Sequence variants of a minibinder against TsaE

The target was the tRNA threonylcarbamoyladenosine biosynthesis protein TsaE from Mycobacteriaceae.

Target sequence: MAEYSLRSGAVICERVEDTVALGSRLGEQLRAGDVVVLSGPLGAGKTVLAKGIAVAMDVDGPVISPTYVLARVHLPRRLGTPAMIHVDVYRLLDHRDADLVGELDSLDLDTDLAEAVVVMEWGAGLAECLAARHLDIRLERVRYSDVRIATWQWVCSRDRP

Starting sequence of the 63-residue minibinder: SPKTPEEQAQDFIKGQTREQALKRLARVEQEAVERSGSPKKARFIRLIVPVLFAQVEKALDAR

All structures and effects described here are computational predictions, and none was tested in the laboratory.

Trial 1 put lysine in place of Arg35, in helix 2 of the binder. The starting design, which served as the first baseline, had no reliable placement on the target, so no contacts could be assigned to its residues. The mutation was predicted to be neutral. Exchanging one positive side chain for another left the placement unresolved.

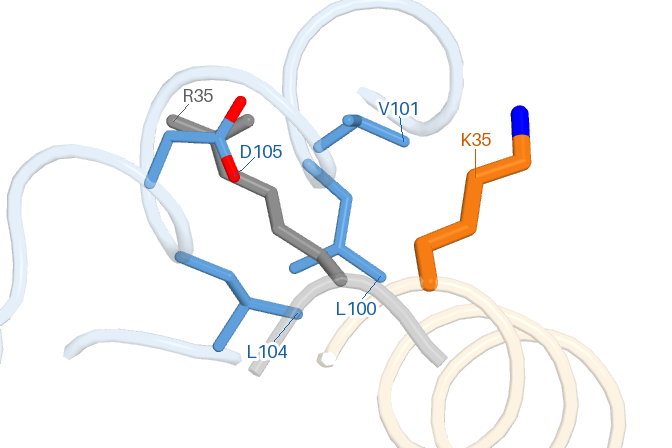
Lysine (orange) in place of binder Arg35 (gray), with target Leu100, Val101, Leu104 and Asp105 in blue. These views use one predicted model apiece and draw its polar contacts as dashes; the text counts only contacts that most of the models share.

Trial 2 tested phenylalanine in place of the same Arg35, trading the charge for an aromatic ring. Computed binding was essentially unchanged, and no dependable binding mode emerged.

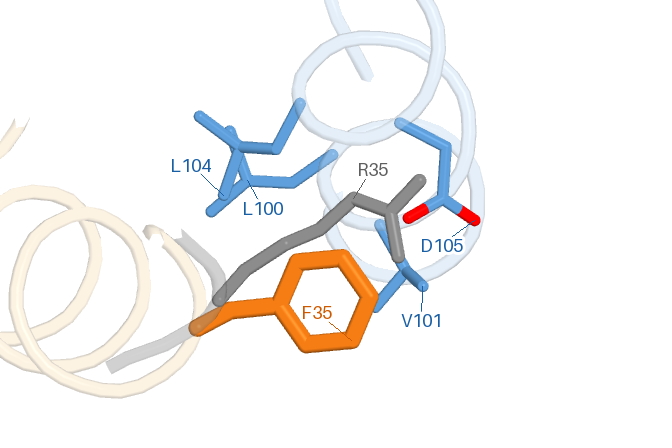
Phenylalanine in place of binder Arg35, with target Leu100, Val101, Leu104 and Asp105.

In trial 3, binder helix 3 received glutamine in place of Lys41. There was neither a predicted gain nor a loss. With this charge removed, the binder's position remained uncertain.

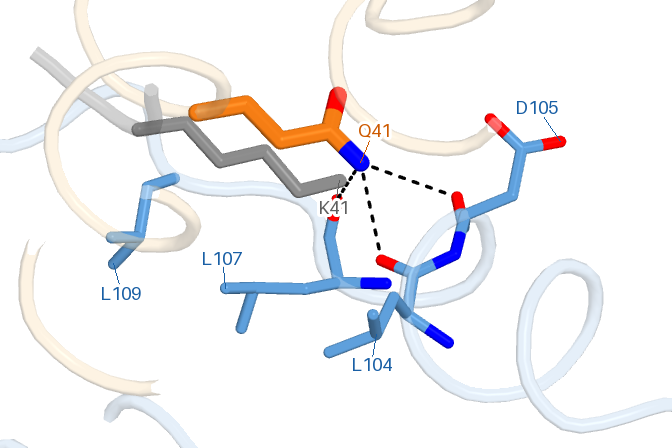
Glutamine in place of binder Lys41, with target Leu104, Asp105, Leu107 and Leu109.

Trial 4 put lysine in place of Phe12, in binder helix 1. The variant was inferior by the score and was dropped. No trustworthy contacts were available to explain this, although losing a large hydrophobic side chain may have cost packing within the binder or against the target.

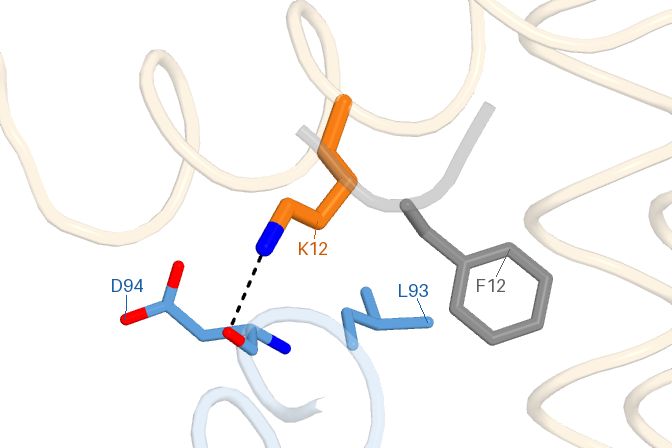
Lysine in place of binder Phe12, with target Leu93 and Asp94.

Trial 5 shortened a hydrophobic side chain in binder helix 3, with alanine in place of Val51. The predicted effect was neutral, and the complex stayed poorly defined.

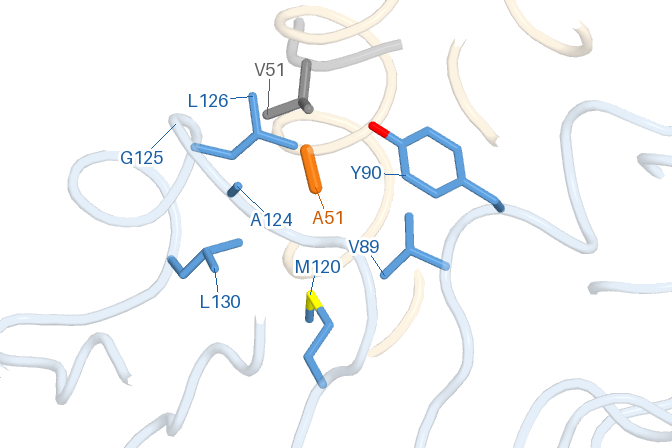
Alanine in place of binder Val51, with target residues including Tyr90, Met120, Ala124 and Leu126.

Trial 6 combined leucine in place of binder Arg35 with phenylalanine in place of Lys41. The pair ranked about level with the baseline. Making both basic positions hydrophobic was not enough to settle the binder on the target.

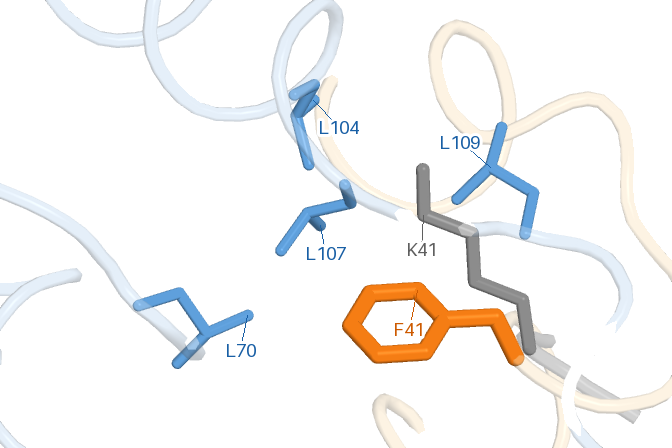
Phenylalanine in place of binder Lys41, with target Leu70, Leu104, Leu107 and Leu109.

Trial 7 introduced proline in place of binder Arg35. Computed binding stayed about the same. Proline usually disturbs a helix, but with neither design reliably placed, the result said little about its tolerance in a formed interface.

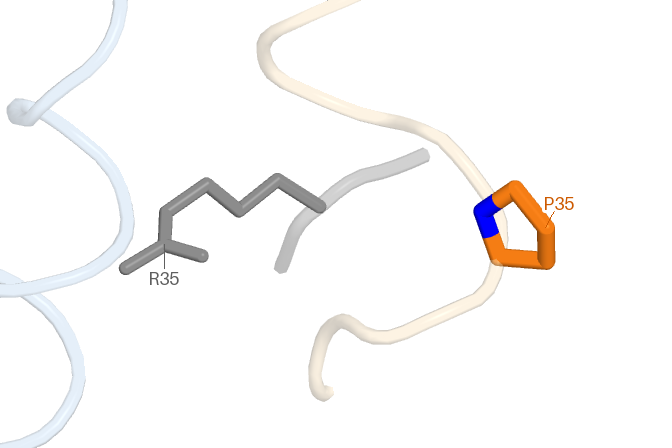
Proline in place of binder Arg35, with the old binder laid onto the new pose and no target residue close enough to draw.

Trial 8 placed tyrosine in binder helix 2, in place of Arg24. This was predicted to be neutral and gave no well-defined complex, so the starting design remained the baseline.

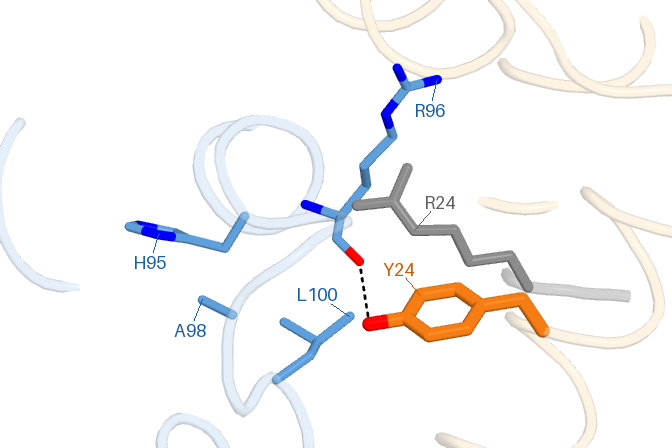
Tyrosine in place of binder Arg24, with target His95, Arg96, Ala98 and Leu100.

Trial 9 put alanine in place of Arg43, in binder helix 3. The result was a large predicted gain, and the variant became the baseline. The binder now took up a defined position, in which Ala43 only grazed target Leu113. So slight a contact was unlikely to account for the gain. More plausibly, the long, charged arginine had kept helix 3 from lying against a hydrophobic part of the target, and the small, helix-favoring alanine removed that obstacle.

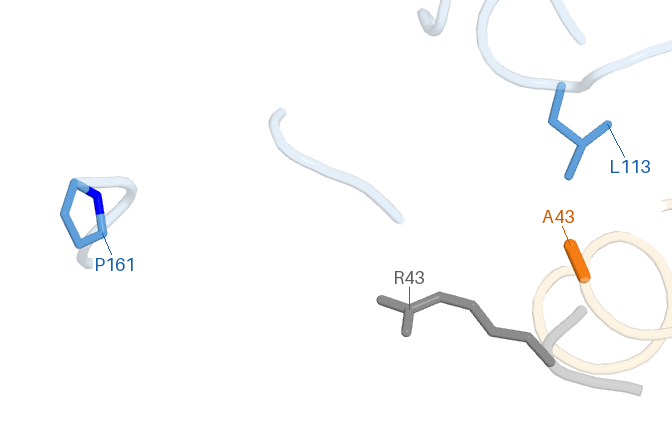
Alanine in place of binder Arg43, with target Leu113 and Pro161.

Trial 10 tested arginine in place of Gln8, in binder helix 1. The glutamine had hydrogen-bonded to the backbone of target Arg91 and rested against Arg91 and Asp94. Computed binding went down sharply, and the mutation was discarded. Arg8 formed salt bridges with target Asp88 and Asp94, hydrogen-bonded to the Tyr90 backbone, and contacted Tyr90, Leu93 and Asp94. However, the whole binder shifted. Its Phe44 reached target Leu113, while its Val28 left target Val101 and its Lys40 left target Thr111 and Asp112. Accommodating the longer side chain apparently cost more across the interface than the salt bridges returned.

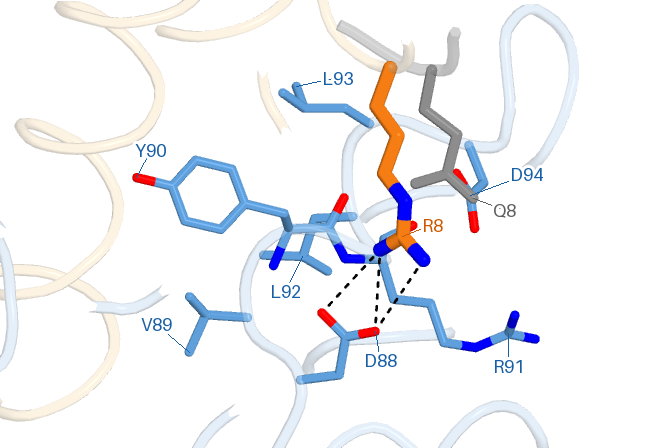
Arginine in place of binder Gln8, with target Asp88 through Asp94.

In trial 11, binder helix 3 carried leucine in place of Phe44, whose ring had lain against target Val87, Leu107 and Leu109. The mutation was predicted to be beneficial and joined Ala43 in the baseline. Leu44 contacted target Ile85 and Leu109, and binder Ala43 settled more closely on target Leu113. Further along the helix, binder Val51 exchanged target Trp122 for Gly123, binder Ile48 lost target Met120, and binder Gln55 lost its packing against target Trp122. The smaller, branched side chain may have suited this aliphatic patch better and allowed the helix to reseat.

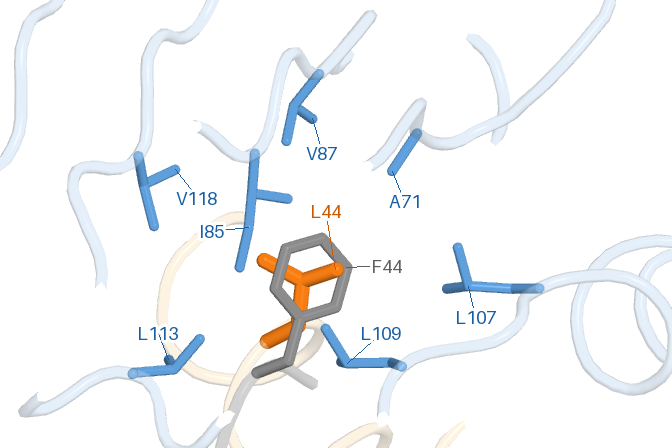
Leucine in place of binder Phe44, with target residues including Ile85, Val87, Leu107, Leu109 and Leu113.

Trial 12 put glutamate in place of Asp11, a residue of binder helix 1 with no persistent target contact. The variant scored about the same as the baseline and was not retained. Glutamate also found no steady partner, which probably explained why its extra length mattered little.

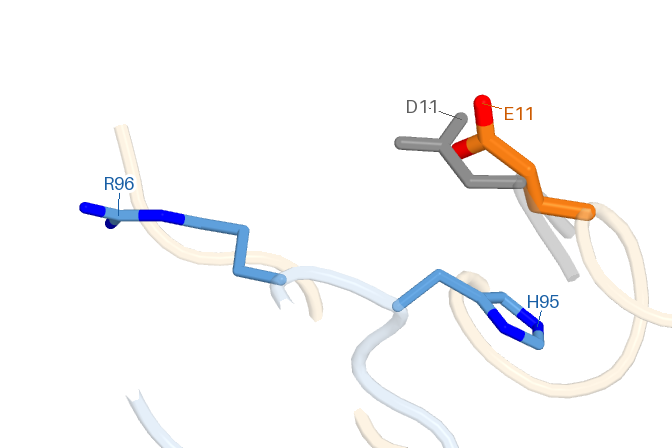
Glutamate in place of binder Asp11, with target His95 and Arg96.

Trial 13 made two mutations in binder helix 3, asparagine in place of Lys40 and tyrosine in place of Gln55. The lysine had run along target Leu109, Asp110 and Thr111, with a hydrogen bond to the Asp110 backbone. The glutamine had touched target Tyr90 and Ala124 and hydrogen-bonded to Tyr90 and the Trp122 backbone. Computed binding went up, and both mutations were carried forward. Asn40 lay against target Thr111 and Asp112, Tyr55 kept only the hydrogen bond to the target Trp122 backbone, and binder Pro2 gained contact with target Tyr90. The fit against these target loops may have improved, but the contacts offered no clear explanation, and neither mutation could be credited alone.

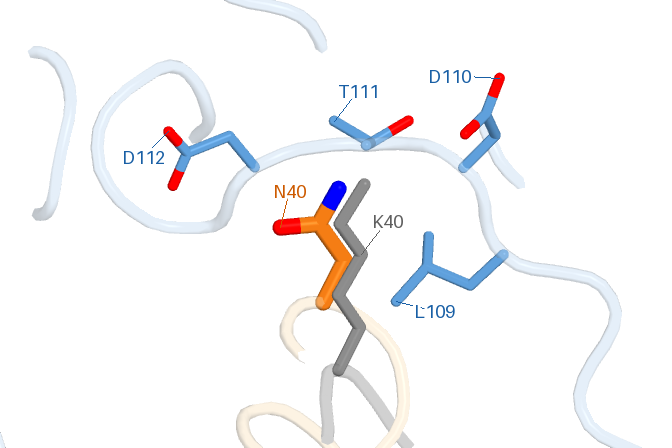
Asparagine in place of binder Lys40, with target Leu109, Asp110, Thr111 and Asp112.

Trial 14 returned to lysine in place of binder Arg35, which in this baseline touched target Val101 and Asp105 and formed a salt bridge with the latter. The mutation was predicted to be neutral and was not kept. Lysine preserved the interactions with Asp105 but not with Val101, and binder Pro50 lost contact with target Leu130. Either positive side chain seemed able to serve the aspartate.

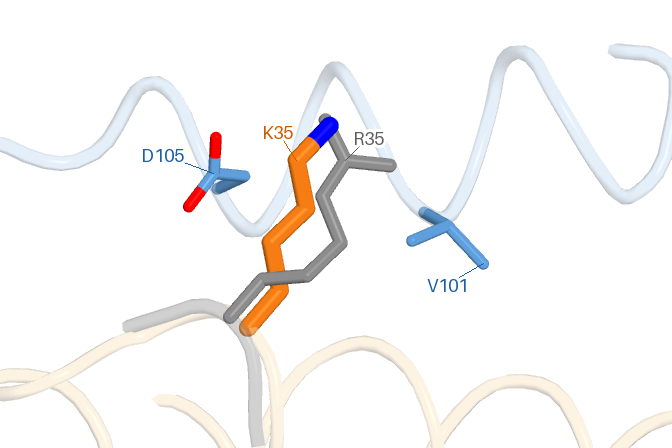
Lysine in place of binder Arg35, with target Val101 and Asp105.

Trial 15 paired alanine in place of Phe12, in binder helix 1, with arginine in place of Glu31, in helix 2. The phenylalanine had rested on target Leu93 and the glutamate on target Val101. The outcome was a predicted loss, and the baseline stood. Arg31 still reached Val101, whereas Ala12 scarcely met Leu93. Nearby, binder Gln8 hydrogen-bonded to the side chain of target Tyr90 instead of its backbone and moved its packing from Arg91 to Tyr90. Binder Pro2 lost target Tyr90, and binder Tyr55 gained target Leu93. Losing the phenylalanine ring was the likelier cause, in keeping with trial 4, although a contribution from the charge reversal could not be excluded.

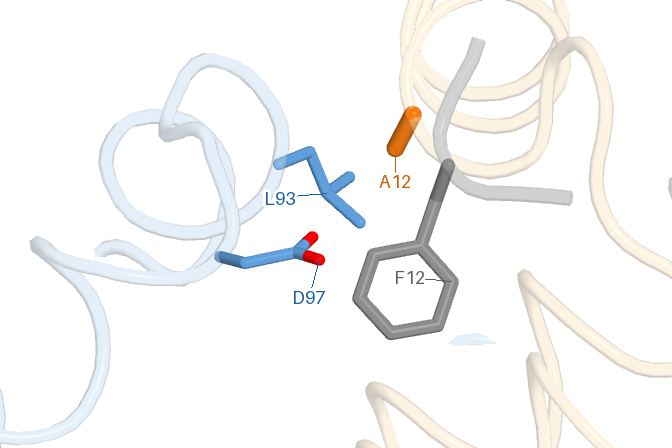
Alanine in place of binder Phe12, with target Leu93 and Asp97.

Trial 16 combined alanine in place of Val28, in binder helix 2, with arginine in place of Leu52, in helix 3. The valine had contacted target Asp97, Leu100 and Val101, and the leucine had sat among target Leu92, Leu93 and Leu100. The pair was predicted to be strongly deleterious and was rejected. Ala28 made no lasting contact, and Arg52 only brushed the three leucines. In binder helix 2, Glu31 and Arg35 lost their packing against target Val101 and Asp105, respectively, and Ala32 moved from target Leu104 to Leu100. Binder Asn40 gained contact with target Leu109 and a hydrogen bond to its backbone. Removing nonpolar bulk and adding a charge probably disrupted one shared hydrophobic cluster, but the two effects were not separated.

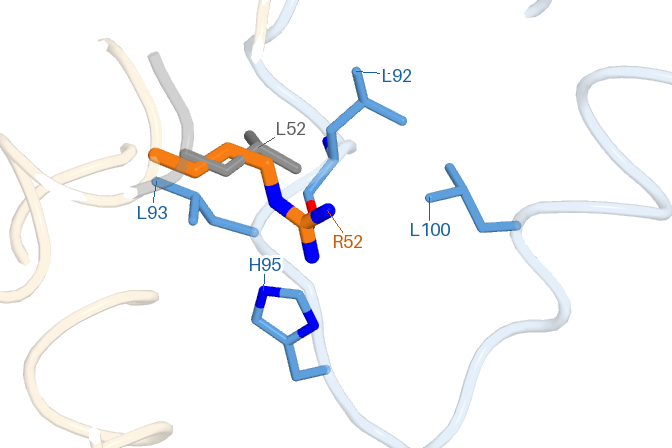
Arginine in place of binder Leu52, with target Leu92, Leu93, His95 and Leu100.

Trial 17 put asparagine in place of binder Arg24, which had formed a salt bridge from helix 2 to target Asp97. Computed binding was about level, and the baseline was kept. Asn24 lay against Asp97 and hydrogen-bonded to it, suggesting that a neutral donor could stand in for the ion pair.

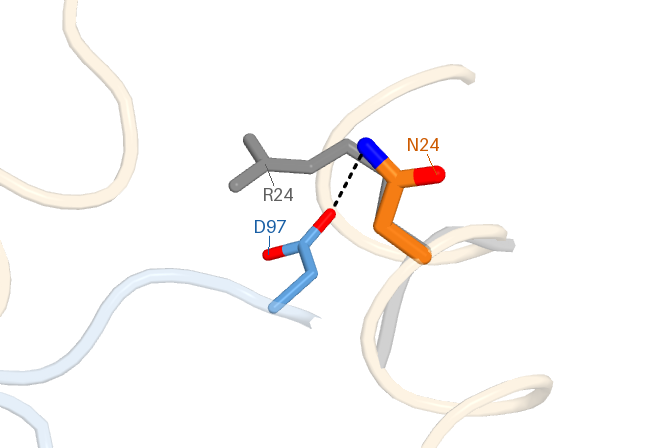
Asparagine in place of binder Arg24, with target Asp97.

The best design overall was that of trial 13, with asparagine in place of Lys40, alanine in place of Arg43, leucine in place of Phe44 and tyrosine in place of Gln55. It was far superior to the starting design by the score, and its interface was predicted with confidence.

Final sequence: SPKTPEEQAQDFIKGQTREQALKRLARVEQEAVERSGSPNKAALIRLIVPVLFAYVEKALDAR

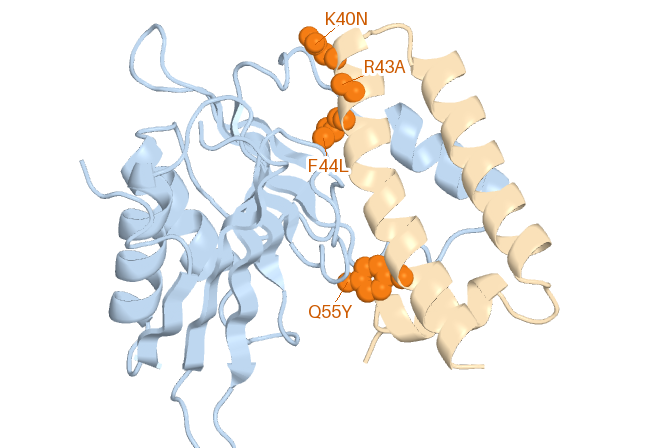
The final complex, with the target in pale blue, the binder in pale orange and the side chains that differ from the start as orange spheres.

Taken together, the predictions favored a binder that laid a largely nonpolar face of helix 3 against the target. The clearest preferences were for a small residue, alanine rather than arginine, at position 43 beside target Leu113, and for leucine over phenylalanine at position 44 beside target Leu109. Binder Ile45, Leu47, Ile48 and Val51 extended this face over target residues including Leu104, Val118, Val87 and Met120, although none was varied in a well-defined complex. Hydrophobic side chains at binder positions 12, 28 and 52 covered the patch formed by target Leu92, Leu93, Leu100 and Val101, and appeared worth preserving, mostly on the evidence of paired mutations.

Around this core, the predictions favored glutamine over arginine at binder position 8, against the backbone of the target loop from Tyr90 to Asp94, and favored binder Asn40 and Tyr55 as a pair. Target Asp105 accepted arginine or lysine at binder position 35, and target Asp97 accepted arginine or asparagine at position 24. The predictions argued against bringing long, charged side chains to the hydrophobic patches, trimming the residues that covered them, or adding salt bridges at the price of displacing the rest of the binder.